User: The target is the replication protein A 14 kDa subunit from Odonata, possibly just one domain of it: MEPSFRINGSLLPRYGGQRVIVLGKVSNRDPNGMGFEMISSDNTSVSVKLGEPLQEILDGIVEVHGVGMGRNVMKCDNFLAFPPEFTHNFDMAAYNEAVILINTEKTYWRPE

The starting design is a 64-residue minibinder: MRERLKLLKKIVKEARENGADEIERMAKELLKALGEYPDISLEIAKDAMKILYVSQKLSEDRKQ

Co-folded model of the target and the binder:
Amino acid sequence: MEPSFRINGSLLPRYGGQRVIVLGKVSNRDPNGMGFEMISSDNTSVSVKLGEPLQEILDGIVEVHGVGMGRNVMKCDNFLAFPPEFTHNFDMAAYNEAVILINTEKTYWRPE
Amino acid sequence: MRERLKLLKKIVKEARENGADEIERMAKELLKALGEYPDISLEIAKDAMKILYVSQKLSEDRKQ
Repeated sequence: MEPSFRINGSLLPRYGGQRVIVLGKVSNRDPNGMGFEMISSDNTSVSVKLGEPLQEILDGIVEVHGVGMGRNVMKCDNFLAFPPEFTHNFDMAAYNEAVILINTEKTYWRPE
Repeated sequence: MRERLKLLKKIVKEARENGADEIERMAKELLKALGEYPDISLEIAKDAMKILYVSQKLSEDRKQ
């Protein structure tokens, strides 16, 4: 089983070829539905590439699982578009702090 | 940063020991709300609810 690294947009360039989880707020959608852009938790823009056209209009907070492609780009293998009731009190800055802390000492998040 | 890392570790421990059932319950509610598109696993939903829980606790601590 390959672990996924939960990161933000500024870390993404370091994770080419590796499985990552990046959360952000959707900012733009490609006209052909094959990708979108989001503002990650540290206010860095991330470009998300899809393997199939979106079946629904994405908006709000999304969590993207996939693989880093270098620079600020990732390939999406799956995503979670939070219903608004799950994120109405969401503090993006606190989320970004959690991401930074997790990436400072990764062993605590995975006890072994 | 050392103090916030200690707080994170405490929050994660509390989530693992005392909050696991609630996190799973919330993850199942998330899956129900999402329906079939996109199809995500319970494990993905649980991880998402766990990080939201942690983020909320960090936010609450900062505001006090």

Where do they meet?

Reply: Two binder helices and their connecting loop cover a largely hydrophobic target surface, including Leu80, Phe82, Phe86, Tyr95, Leu101 and Trp109, with charged residues such as Arg6 and Glu97 alongside. All structures and binding outcomes here are computed, not measured. Each variant is built on the best design so far and compared with it.

User: What does M49R do in the binder's second helix?

Reply: Computed binding goes down sharply. Met49 packs against target Phe86, whereas with arginine the model finds no reliable binding mode. A charge probably suits this hydrophobic contact poorly.

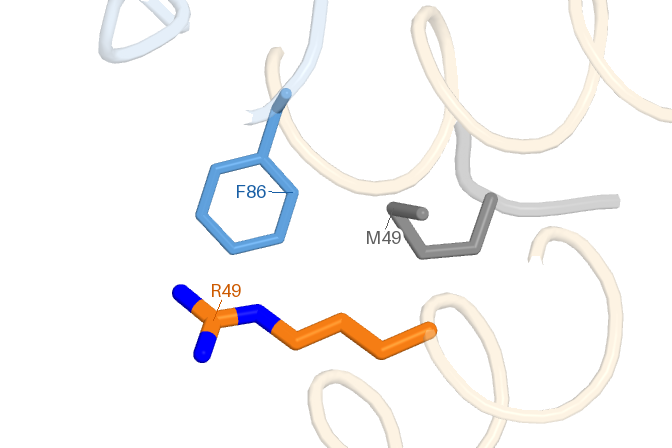
M49R laid onto the earlier design's pose near Phe86, with the old side chain gray, the new one orange and target residues blue. Dashes in these pictures mark polar contacts in a single prediction; the text counts only contacts that most of the models share.

User: And P38S, in the loop?

Reply: The score is about level. Serine gives up proline's packing on target Phe79, and binder Tyr37 loses its contacts with target Gln55 and Glu56. These loop contacts appear dispensable.

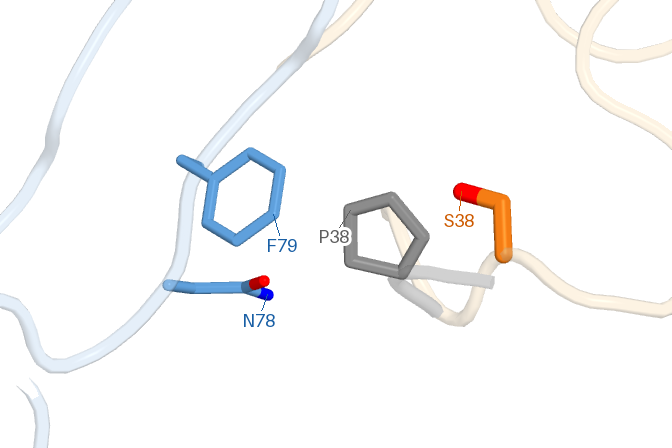
P38S near target Asn78 and Phe79.

User: What about Q56N, in the second helix?

Reply: Predicted affinity is essentially unchanged. Gln56 only grazes target Asn89, and the shorter asparagine makes no lasting contact, so there seems little to lose.

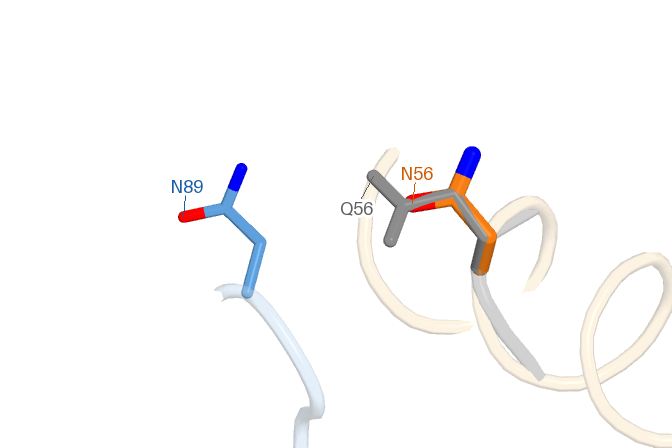
Q56N near target Asn89.

User: How does D47W fare in that helix?

Reply: It is far less likely to bind, by the model. Asp47 forms a salt bridge with target Arg6, and the tryptophan variant has no dependable placement. Lost charge pairing, added bulk or both could be responsible.

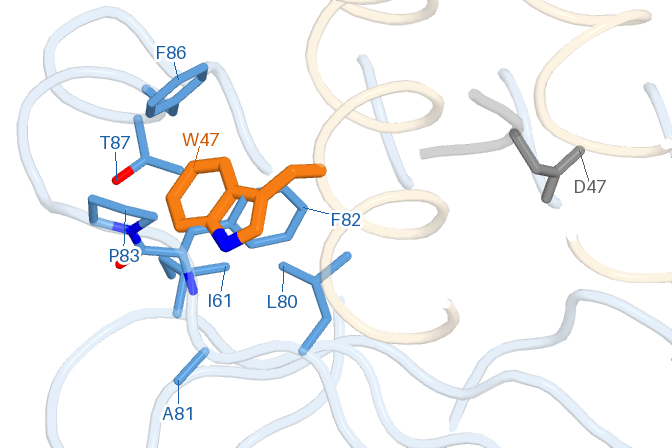
D47W laid onto the earlier design's pose, with target residues including Leu80, Phe82 and Phe86.

User: And K50Y, a turn further along?

Reply: Computed binding holds steady. Lysine and tyrosine both rest against target Trp109, suggesting that a ring can stand in for lysine's hydrocarbon stretch without adding much.

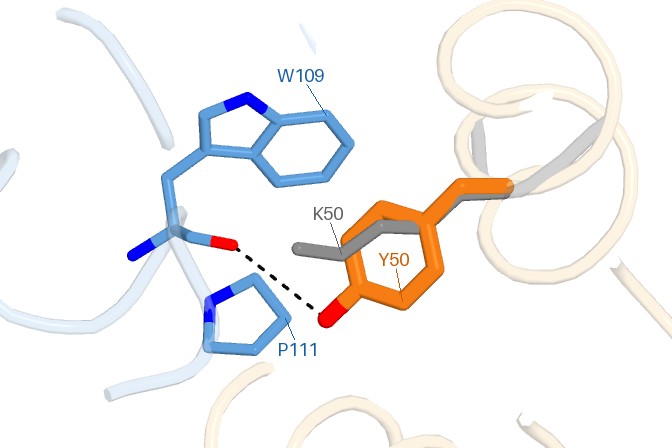
K50Y beside target Trp109 and Pro111.

User: What happens with V54L?

Reply: This mutation is expected to reduce affinity. Leucine keeps valine's contact with target Trp109 and adds target Ala98, but binder Lys9 loses its salt bridge to target Glu105. The larger side chain may nudge the helices out of position.

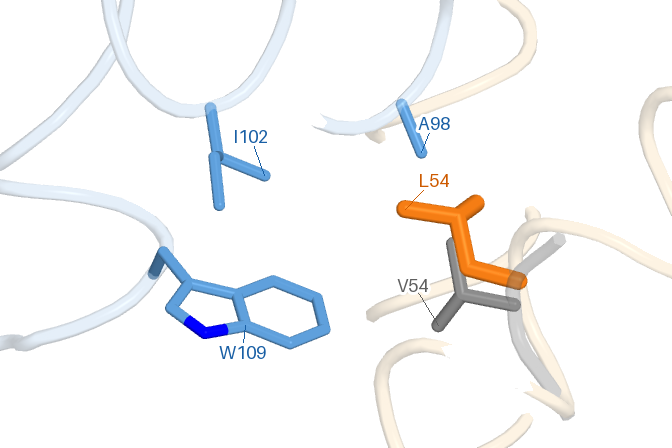
V54L among target Ala98, Ile102 and Trp109.

User: What about I51D?

Reply: The modelled interface deteriorates severely. Ile51 nestles against target Arg6, Tyr95 and Trp109, while aspartate leaves the complex without a convincing arrangement. Burying a carboxylate among those rings is probably costly, even with an arginine nearby.

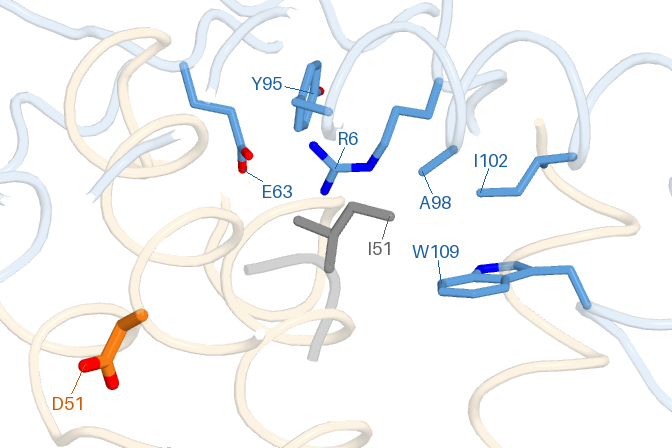
I51D laid onto the earlier design's pose, near target Arg6, Tyr95 and Trp109.

User: How does S55Y do?

Reply: It is far inferior by the score. The small Ser55 sits against target Tyr95, and with tyrosine the model cannot place the binder reliably. There may be no room for a ring.

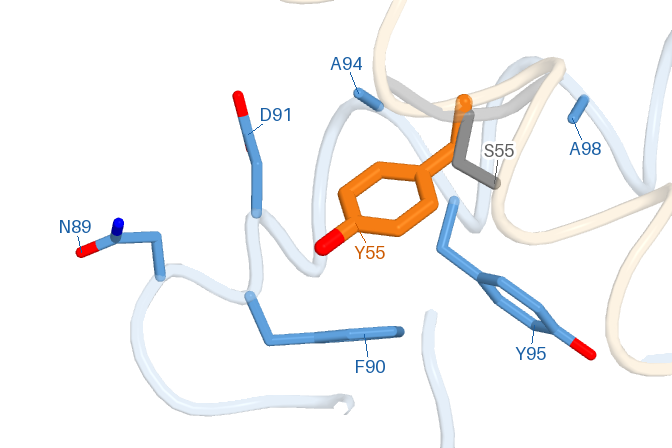
S55Y near target Phe90, Ala94 and Tyr95.

User: And S55F?

Reply: Computed binding again falls steeply, and no trustworthy arrangement emerges. Phenylalanine lacks tyrosine's hydroxyl, so their shared bulk beside target Tyr95 is the likelier problem.

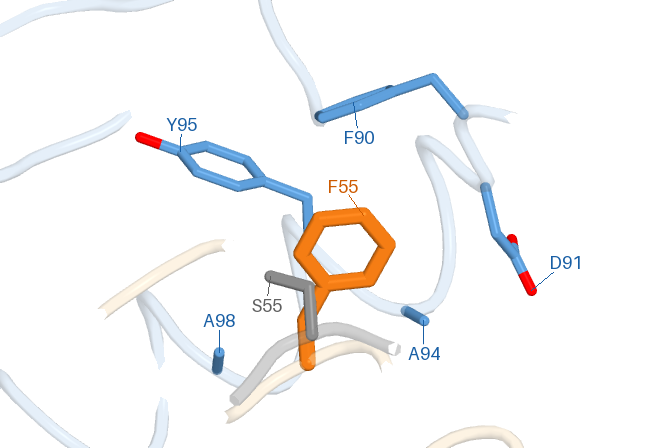
S55F near target Phe90, Ala94 and Tyr95.

User: What does R62N do near the binder's C-terminus?

Reply: The variant is about as likely to bind, by the model. Arginine's salt bridge to target Glu97 becomes a faint touch with asparagine. That pair seems to contribute little, perhaps because water competes for it.

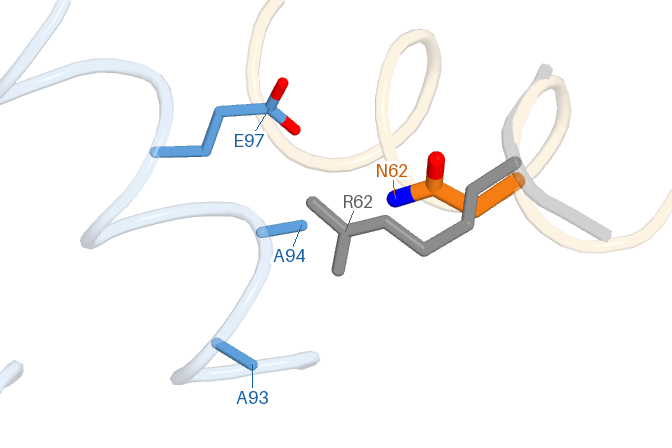
R62N near target Ala93, Ala94 and Glu97.

User: What about L8F, in the first helix?

Reply: It is expected to enhance affinity, and becomes the best design so far. Leucine touches only Leu101 on the target, while phenylalanine also reaches Ile102 and Trp109. Binder Arg4 slips off target Leu101, but the ring appears to fill the hydrophobic space more fully.

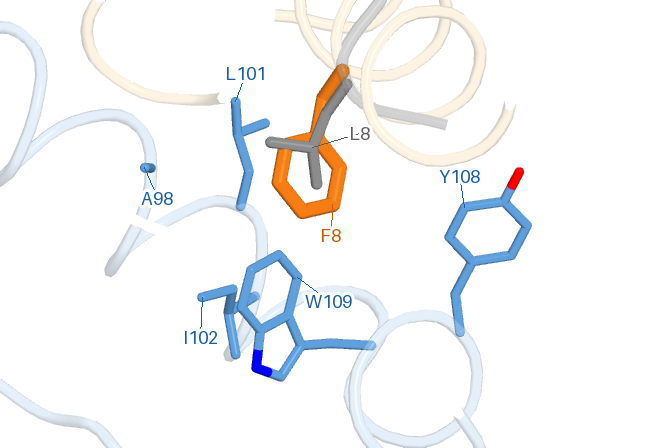
L8F among target Leu101, Ile102 and Trp109.

User: With Phe8 in place, how does A48I fare in the second helix?

Reply: The score hardly moves. Isoleucine keeps alanine's contact with target Phe82 and adds target Glu63, while binder Leu30 loses target Leu80 and Phe82. Gains and losses may cancel, and Ala48 stays.

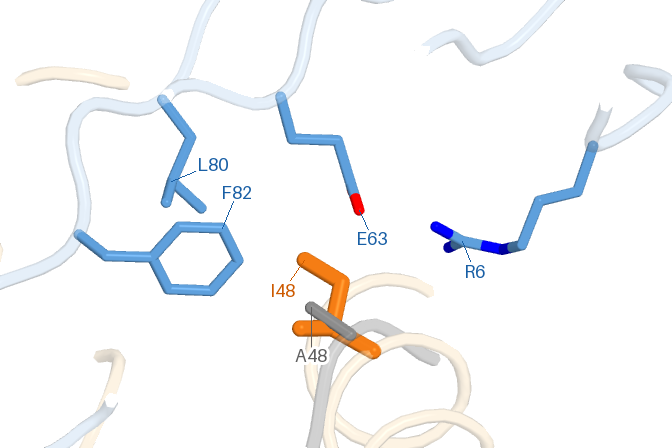
A48I near target Glu63, Leu80 and Phe82.

User: And L34N, in the first helix?

Reply: Predicted affinity stays about the same. Leucine packs on target Leu80 and Pro83. Asparagine keeps Leu80 and hydrogen-bonds to the backbone of target Ala81, which may offset the lost hydrophobic contact. Leu34 is retained.

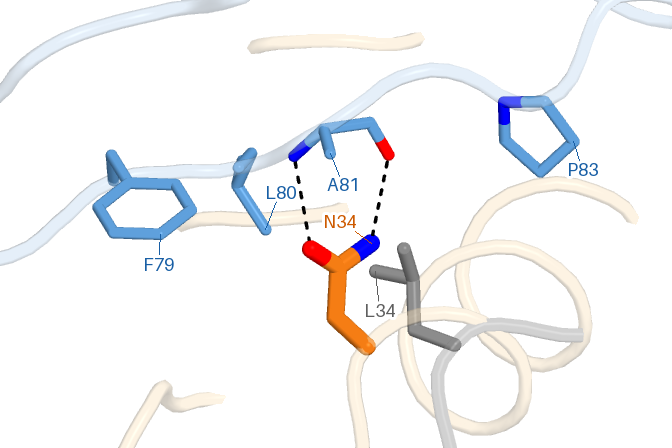
L34N beside target Leu80, Ala81 and Pro83.

User: What happens with S59V, in the second helix?

Reply: Computed binding goes down. Valine still touches target Asp91 but cannot make serine's hydrogen bond, probably leaving that carboxylate less well satisfied. Binder Ser55 also shifts from target Tyr95 to Ala94.

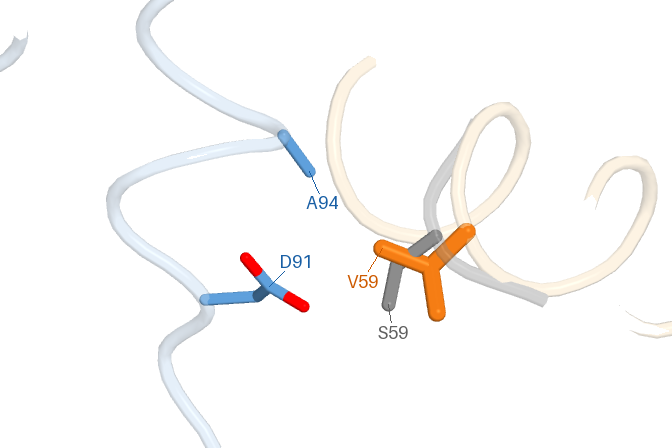
S59V beside target Asp91 and Ala94.

User: What does D47E do?

Reply: The modelled interface improves, making L8F/D47E the best design so far. Glutamate keeps the salt bridge to target Arg6, adds another to target Arg110 and hydrogen-bonds to target Trp109. One extra methylene apparently lets the same charge reach more partners.

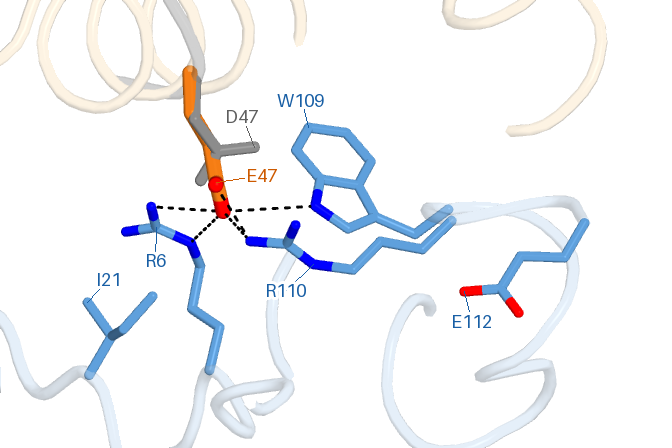
D47E among target Arg6, Trp109 and Arg110.

User: On that background, how does P38Y do?

Reply: It is inferior by the score. Tyrosine trades proline's packing on target Phe79 for a hydrogen bond to target Glu56, and binder Tyr37 loses target Gln55 and Glu56. P38S sheds the same contacts harmlessly, so those losses alone don't explain the drop. The ring's bulk may matter.

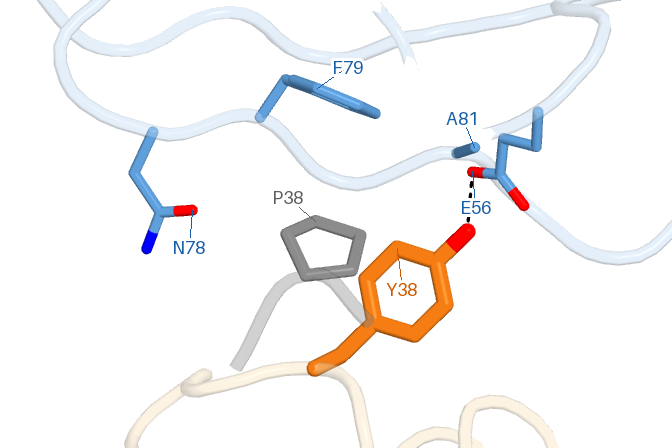
P38Y near target Glu56 and Phe79.

User: And I40F, also in the loop?

Reply: The variant is less likely to bind, by the model. Isoleucine touches target Leu80, and phenylalanine adds target His65, Asn78 and Phe79, while binder Tyr37 again leaves target Gln55 and Glu56. The ring may distort the loop, though the contacts don't settle the cause.

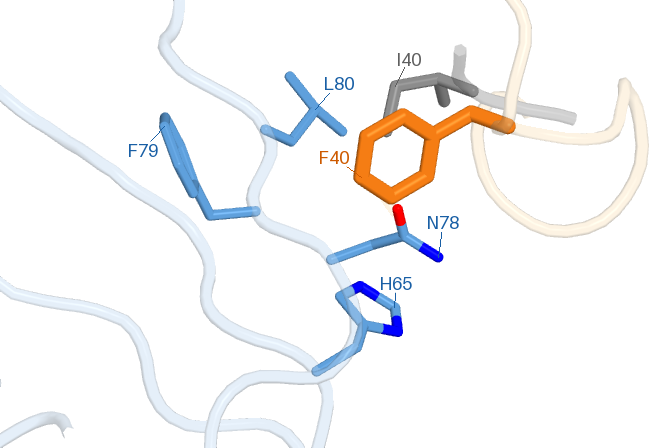
I40F among target His65, Asn78, Phe79 and Leu80.

User: Which design is best overall?

Reply: L8F/D47E, which is far superior to the start by the score and has a confidently predicted interface: MRERLKLFKKIVKEARENGADEIERMAKELLKALGEYPDISLEIAKEAMKILYVSQKLSEDRKQ

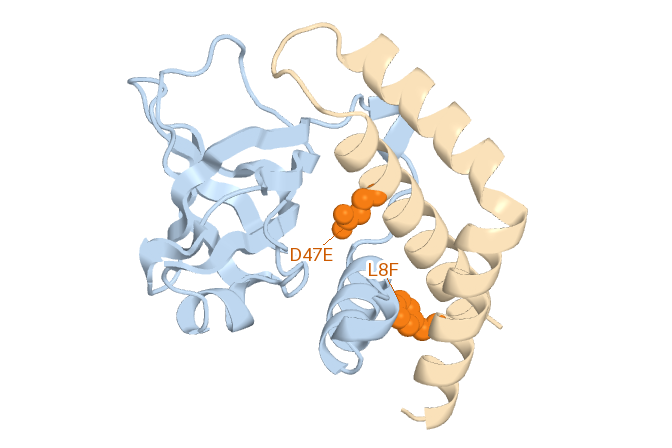
The final complex, with the target pale blue, the binder pale orange and the L8F and D47E side chains as orange spheres.

User: So what does this target want from a binder?

Reply: The predictions favor a hydrophobic core with well-placed polar partners. At binder position 8, they prefer an aromatic ring spanning target Leu101, Ile102 and Trp109. Positions 49 and 51 suit nonpolar side chains, with methionine against target Phe86 and isoleucine against target Tyr95 and Trp109. Position 47 favors an acid, ideally glutamate, which reaches both target Arg6 and Arg110. Position 59 favors a hydrogen-bond donor such as serine for target Asp91.

Binder positions 34, 48, 50, 56 and 62 tolerate the substitutions tried, as does 38 with serine. The predictions argue most strongly against arginine at 49, aspartate at 51, tryptophan at 47 and aromatic rings in place of the small Ser55. They also disfavor enlarging binder Val54 or putting aromatic rings at loop positions 38 and 40, even where the larger side chain touches more of the target.